Engineer: The target is a bacterial DUF3303 domain-containing protein, possibly just one domain of it: MLMIWHMEHRHTGETCFSGDEAKKALWDQAIESAKENGVTVLQFLVNASAHRFFFVIEAPDYDSIEETFGRCKTLGELEITPVRNW

The starting nanobody is: EVQLVESGGGVVQPGGSLRLSCAASGSLSDLVATAWYRQAPGKQRELVALITAIGKITSADSVKGRFTISRVNAKDTVYLQMNSLRPEDTALYYCYMLYFRRGSLEEYWGQGTLVTVSS

Computed backbone of the complex, before any changes:
Amino acid sequence: MLMIWHMEHRHTGETCFSGDEAKKALWDQAIESAKENGVTVLQFLVNASAHRFFFVIEAPDYDSIEETFGRCKTLGELEITPVRNW
Amino acid sequence: EVQLVESGGGVVQPGGSLRLSCAASGSLSDLVATAWYRQAPGKQRELVALITAIGKITSADSVKGRFTISRVNAKDTVYLQMNSLRPEDTALYYCYMLYFRRGSLEEYWGQGTLVTVSS
Repeated sequence: MLMIWHMEHRHTGETCFSGDEAKKALWDQAIESAKENGVTVLQFLVNASAHRFFFVIEAPDYDSIEETFGRCKTLGELEITPVRNW
Repeated sequence: EVQLVESGGGVVQPGGSLRLSCAASGSLSDLVATAWYRQAPGKQRELVALITAIGKITSADSVKGRFTISRVNAKDTVYLQMNSLRPEDTALYYCYMLYFRRGSLEEYWGQGTLVTVSS
């Protein structure tokens, strides 16, 4: 049974990794691992000037999201919120 | 503690080739990315080429078409094949590895291997 979640990542200008290809690879790895954890990225949107990522994802539970994206907490904050269609 | 051991540097004429290699001492898990950086005298350290654990490659514009980064999937070993070498490639070349271990990112740097391109 799949639920819909909103996930926001935020960092600061001081911790920004946009020029760090190695750290950007951690996000790429997380996104690539999503399918094998039962997680589907429905949308991925970026506000670069505000240092924010916005995801709409489909996942069976919180643990599957943490298995997929939890390591990205080393690069900033994650806020994971269950949501539903209007 | 992880140590990176580089080899393959040396003196070569312009137009020549060198192959750098780097191996991690010890067994490591959760490699995120590995790369070669270089630093010429009086300049800042710069990325030469990077390969991620999933195989995505990034190279500096100054070396595209001449340098090729690769890694051996079953080992924590990375190579840099350098062809068509130029005097401006003269630098100390550093191996770099980024791991996700024990809930944090861990960066490891080699001691550097000198590449000198001169006639």

How does it sit?

Analyst: All structures and binding outcomes here are computed predictions, not measurements. Numbering runs sequentially along each chain, with no antibody scheme.

The nanobody covers a helical surface. In CDR1, V32 rests against target A25, L26 and Q29, A33 meets target A22, and the L31 backbone hydrogen-bonds to target Q29. In CDR2, L50 lies against target E21 and A22, T52 against target A25, I54 against target D28 and E32, and T58 against target E21, while K56 forms a salt bridge with target D28. In CDR3, Y96 touches target A22, L98 target A22 and K23, F100 target R71 and T74, and L105 target K23, L26, T74 and L75.

Engineer: Is L105G expected to keep, gain or lose binding?

Analyst: It is likely to lose a great deal. Glycine removes the side chain that lies against target K23, L26, T74 and L75, and the candidate cannot be placed reliably on the target. That suggests the leucine is a hydrophobic anchor.

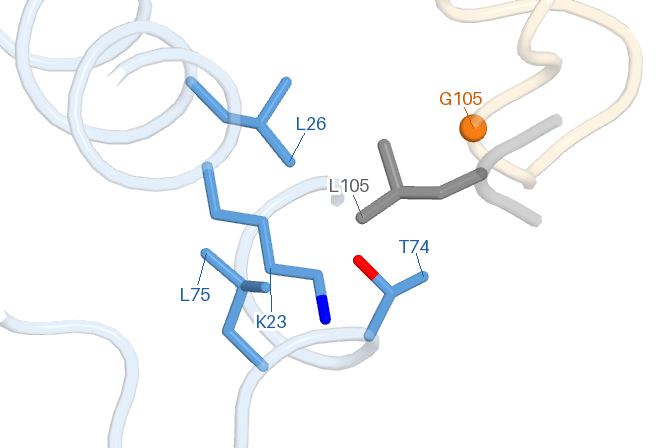
L105G is shown by target K23, L26, T74 and L75, with the old side chain gray, the new orange and target residues blue. Dashes in these pictures mark polar contacts in a single prediction; the text counts only contacts that most of the models share.

Engineer: Is L50I+A53T+F100L going to bind worse?

Analyst: Yes, it is predicted to. I50 keeps the contacts with target E21 and A22, and T53 turns a glancing contact with target Q29 into a hydrogen bond, though binder L31 loses its own. L100 only grazes target L26, R71 and T74. Losing the ring's packing may be the cost, but no substitution is isolated.

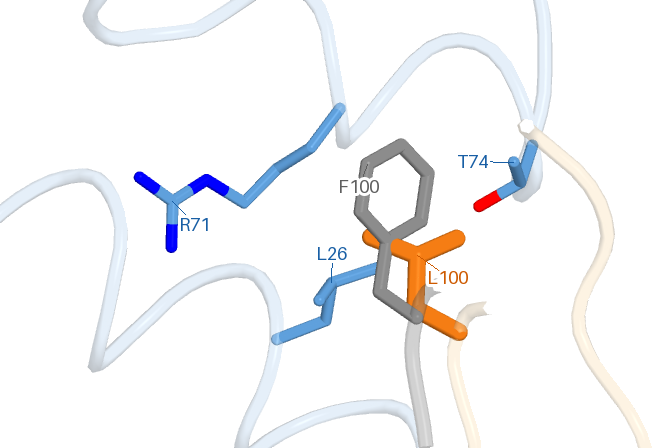
F100L is shown with target L26, R71 and T74.

Engineer: Briefly: Y99Q and binding?

Analyst: It improves predicted binding and becomes the best design so far. Neither residue at this CDR3 position holds a steady target contact. Elsewhere, binder D30 gains a salt bridge with target R71, while binder L31 loses its hydrogen bond to target Q29. The benefit may be indirect, through how the loops settle.

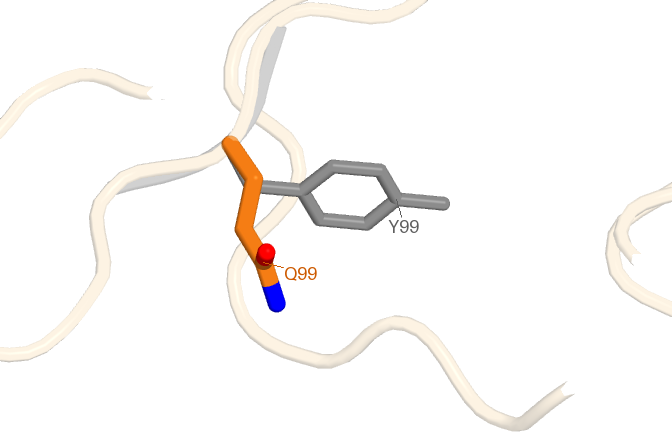
Y99Q is shown with no target residue close enough to draw.

Engineer: Tell me if adding T58V+F100Y+G103D compromises binding.

Analyst: It strengthens modelled binding, so all three join Y99Q in the best design so far. V58 still meets target E21, Y100 keeps a ring against target R71 and T74, and D103 in CDR3 skims target T74 as glycine does. Binder I54 regains packing against target D28. These similar contacts don't reveal which substitution helps.

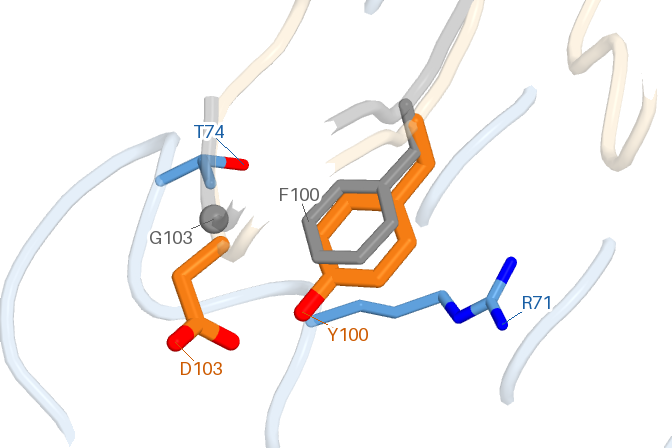
F100Y and G103D are shown with target R71 and T74.

Engineer: Summarise the binding consequence of A33V.

Analyst: Reduced binding is predicted. Valine still meets target A22, and binder V32 gains a backbone hydrogen bond to target Q29. However, binder L50, T52 and I54 lose their packing against target A22, A25 and D28, respectively. The extra bulk may push CDR2 away from the helix.

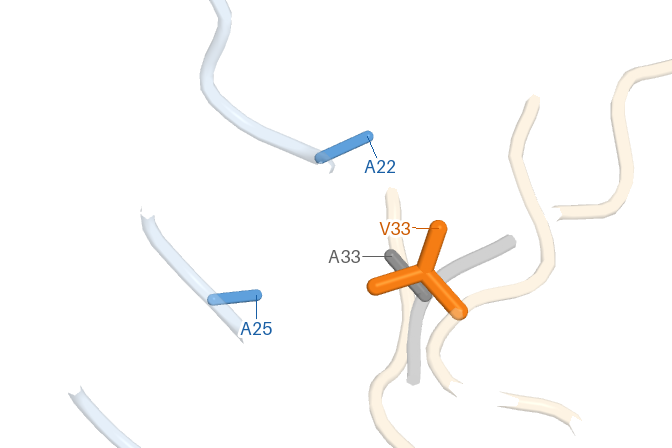
A33V is shown with target A22 and A25.

Engineer: Would dropping L105V mean missing a better binder?

Analyst: No, predicted binding declines sharply. Leucine reaches target L26, T74 and L75, whereas valine keeps only T74, probably because it is too short. Binder Y100 picks up target L26, but the D30 bridge to target R71 and the I54 contact with target D28 both go.

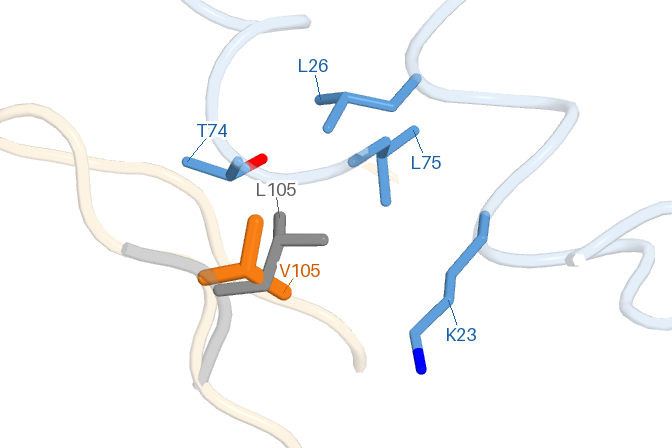
L105V is shown with target K23, L26, T74 and L75.

Engineer: Should I expect S104N to keep, gain or lose binding?

Analyst: It is likely to keep it, without displacing the best design so far. Serine and asparagine both just brush target T74, so this CDR3 side chain seems to contribute little.

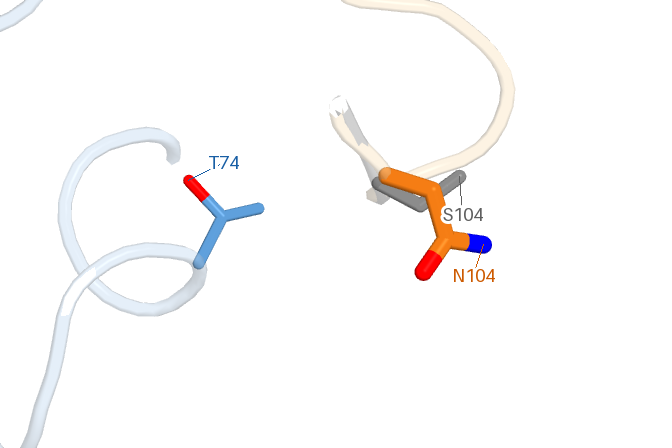
S104N is shown with target T74.

Engineer: Will K56P+L98A+Y100R bind worse?

Analyst: Yes, far worse in the prediction, with no dependable bound arrangement. The candidate removes the salt bridge to target D28, the leucine against target A22 and K23, and the ring against target R71 and T74. Proline may also distort CDR2, and arginine may repel target R71, but the blame cannot be divided.

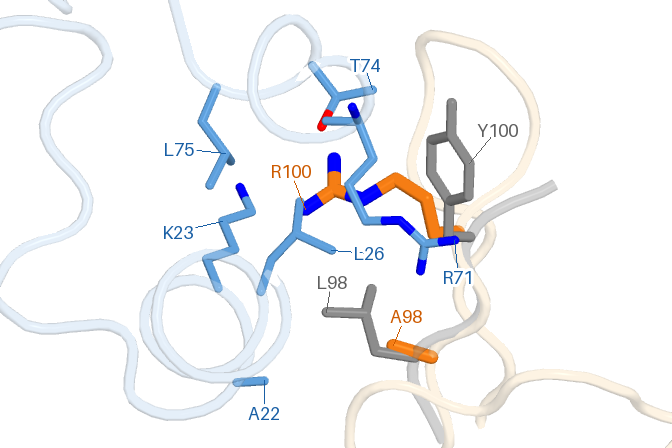
Y100R and L98A are laid onto the earlier design's pose, beside target A22, K23, L26, R71, T74 and L75.

Engineer: In short, what does L105M do to binding?

Analyst: It is expected to impair it. Methionine keeps target T74 and L75 but trades target L26 for K23. Binder Y100 takes up target L26, and binder D30 loses its bridge to target R71. Hydrophobicity alone seems insufficient, and leucine's branched shape may fit better.

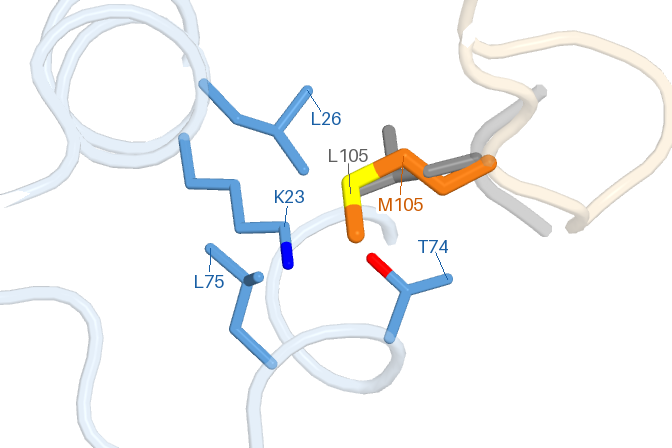
L105M is shown with target K23, L26, T74 and L75.

Engineer: Does A53L compromise binding?

Analyst: Yes, predicted binding is compromised. Like alanine, leucine at this CDR2 position hardly reaches target Q29. Meanwhile, binder D30 loses its bridge to target R71, and binder I54 its packing against target D28. The added bulk may shift the loops without earning a useful contact.

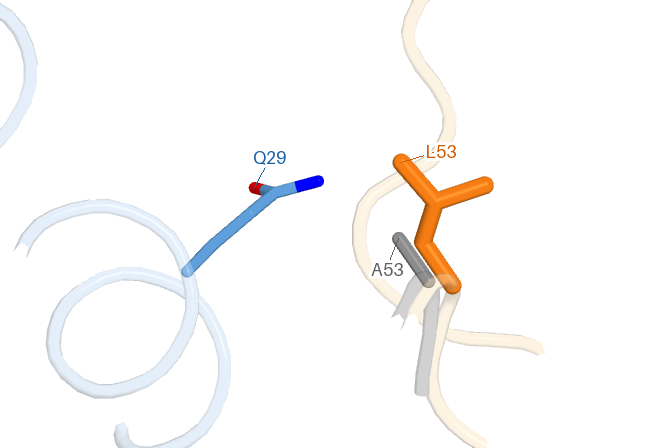
A53L is shown with target Q29.

Engineer: Sum up the effect of L50V on binding.

Analyst: Predicted binding is essentially unaltered, and leucine stays. The shorter valine holds target E21 but gives up target A22, which suggests that this particular contact is dispensable.

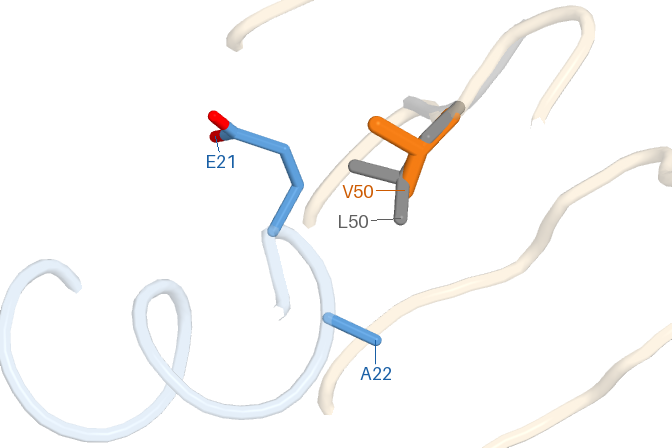
L50V is shown with target E21 and A22.

Engineer: If I drop D103N, do I miss a better binder?

Analyst: No, it is expected to bind about the same. Both side chains only skim target T74, so the negative charge appears unnecessary.

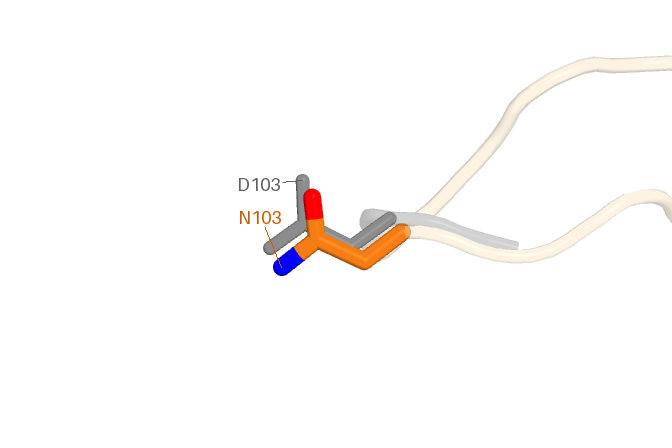
D103N is shown with no target residue near enough to draw.

Engineer: Is D30G+Y96H+Y100D expected to keep, gain or lose binding?

Analyst: It is likely to lose heavily. G30 cannot form the salt bridge to target R71, and H96 scarcely reaches target A22, where tyrosine packs. D100 forms its own bridge to target R71 and meets target L26, but loses target T74. Binder V32 gains a backbone hydrogen bond to target Q29, while binder I54 loses target D28. The new bridge apparently cannot offset the combined losses, which include two tyrosine rings.

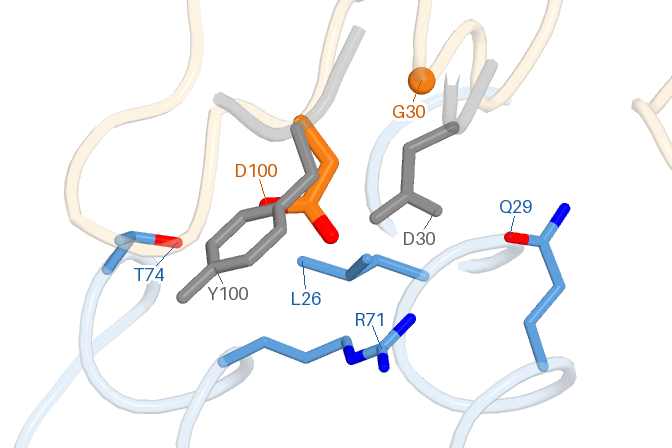
Y100D and D30G are shown with target L26, Q29, R71 and T74.

Engineer: Is D103H going to bind worse?

Analyst: No, about equally in the prediction, so aspartate stays. Histidine brings a ring, yet makes the same marginal contact with target T74.

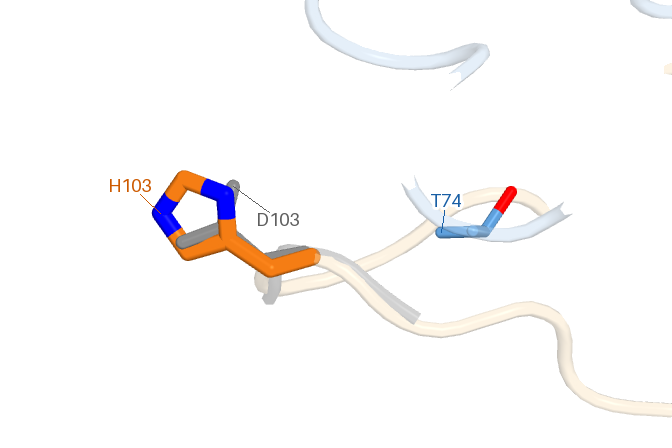
D103H is shown with target T74.

Engineer: Briefly: S104D and binding?

Analyst: No real effect is predicted, and serine stays. Aspartate likewise only brushes target T74, so the added charge seems to find neither a partner nor a clash.

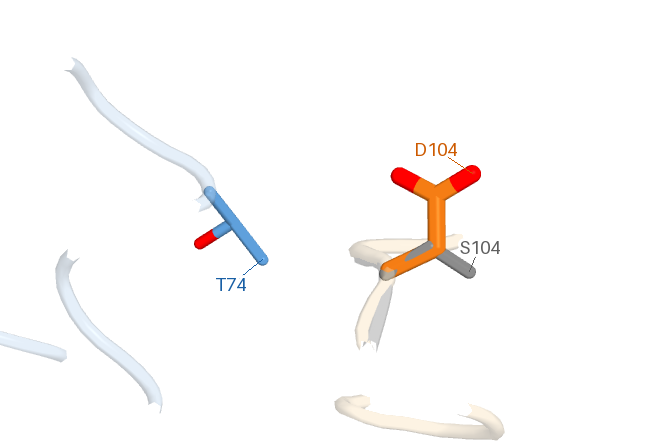
S104D is shown with target T74.

Engineer: Tell me if T52S compromises binding.

Analyst: It doesn't; it strengthens predicted binding and joins the best design so far. Threonine packs against target A25, while serine, which keeps the hydroxyl but lacks the methyl, hardly touches it. Less contact doesn't explain the gain, though relief of crowding is one possibility.

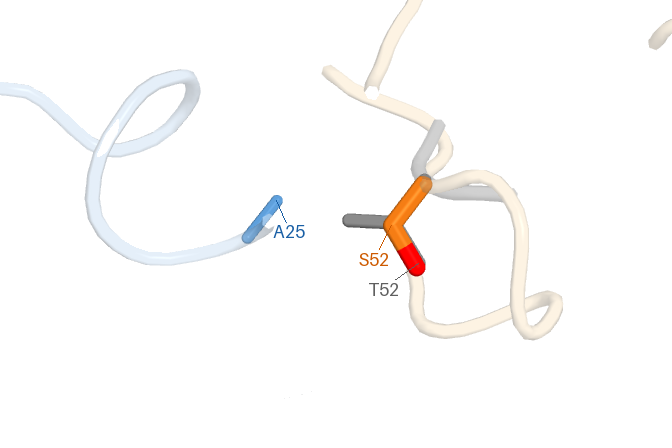
T52S is shown with target A25.

Engineer: What is the binding consequence of D103Y?

Analyst: Modelled binding is about unchanged from the design carrying T52S, so aspartate remains. Even a large aromatic side chain only grazes target T74, which fits a position at the edge of the interface.

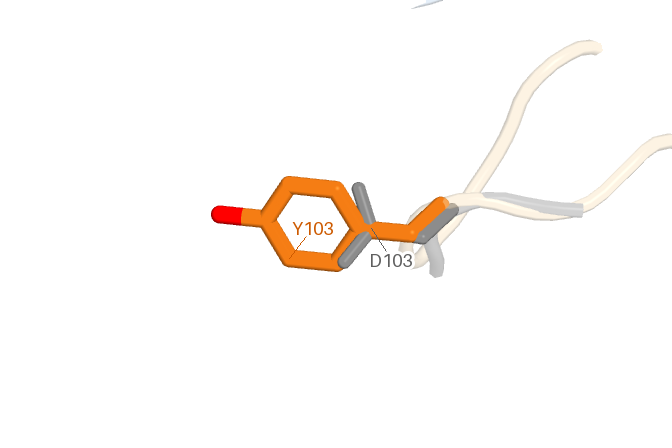
D103Y is shown with no target residue within drawing range.

Engineer: Would leaving out L31A mean missing a better binder?

Analyst: No, it is predicted to bind about the same and isn't carried forward. Alanine gives up leucine's faint contact with target Q29. Binder D30 also loses its bridge to target R71, which suggests that the bridge is not essential.

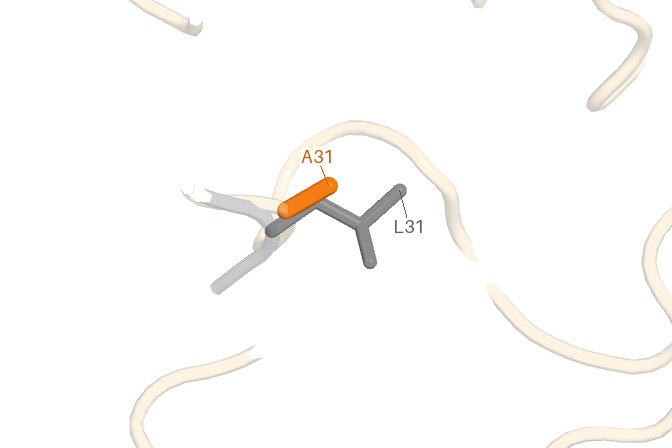
L31A is shown with no target residue close enough to draw.

Engineer: Which design is best overall?

Analyst: The one carrying T52S+T58V+Y99Q+F100Y+G103D: EVQLVESGGGVVQPGGSLRLSCAASGSLSDLVATAWYRQAPGKQRELVALISAIGKIVSADSVKGRFTISRVNAKDTVYLQMNSLRPEDTALYYCYMLQYRRDSLEEYWGQGTLVTVSS

It is predicted to bind far better than the starting design, with moderate confidence in the modelled interface.

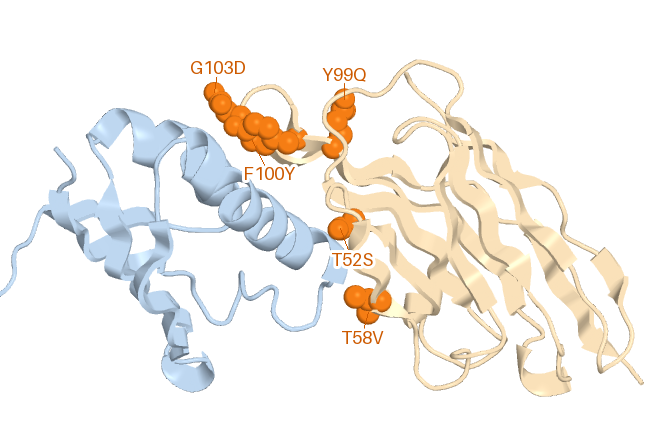
The whole final complex shows the target in pale blue and the binder in pale orange, with side chains that differ from the start as orange spheres.

Engineer: What does this target want from a binder?

Analyst: The predictions most clearly favor leucine at binder position 105, against target L26, T74 and L75. Methionine does worse there, and valine or glycine far worse. They also appear to favor an aromatic ring at binder position 100, against target R71 and T74, with Y96 and L98 covering target A22 and K56 pairing with target D28, although that evidence comes from combined substitutions.

Along the target helix from E21 to E32, the best design lays hydrophobic side chains: V32, framework L47, L50, I54 and V58. Among them, the predictions prefer small binder residues, namely alanine at 33 and 53 and serine at 52. Glutamine is favored over tyrosine at 99 despite making no steady contact. Binder positions 103 and 104 accept every individual replacement tried, while 31 tolerates alanine and 50 valine.

The predictions argue against shortening binder L105, adding bulk at 33 or 53, or giving up the CDR3 aromatic packing, even when a new hydrogen bond or salt bridge comes in exchange.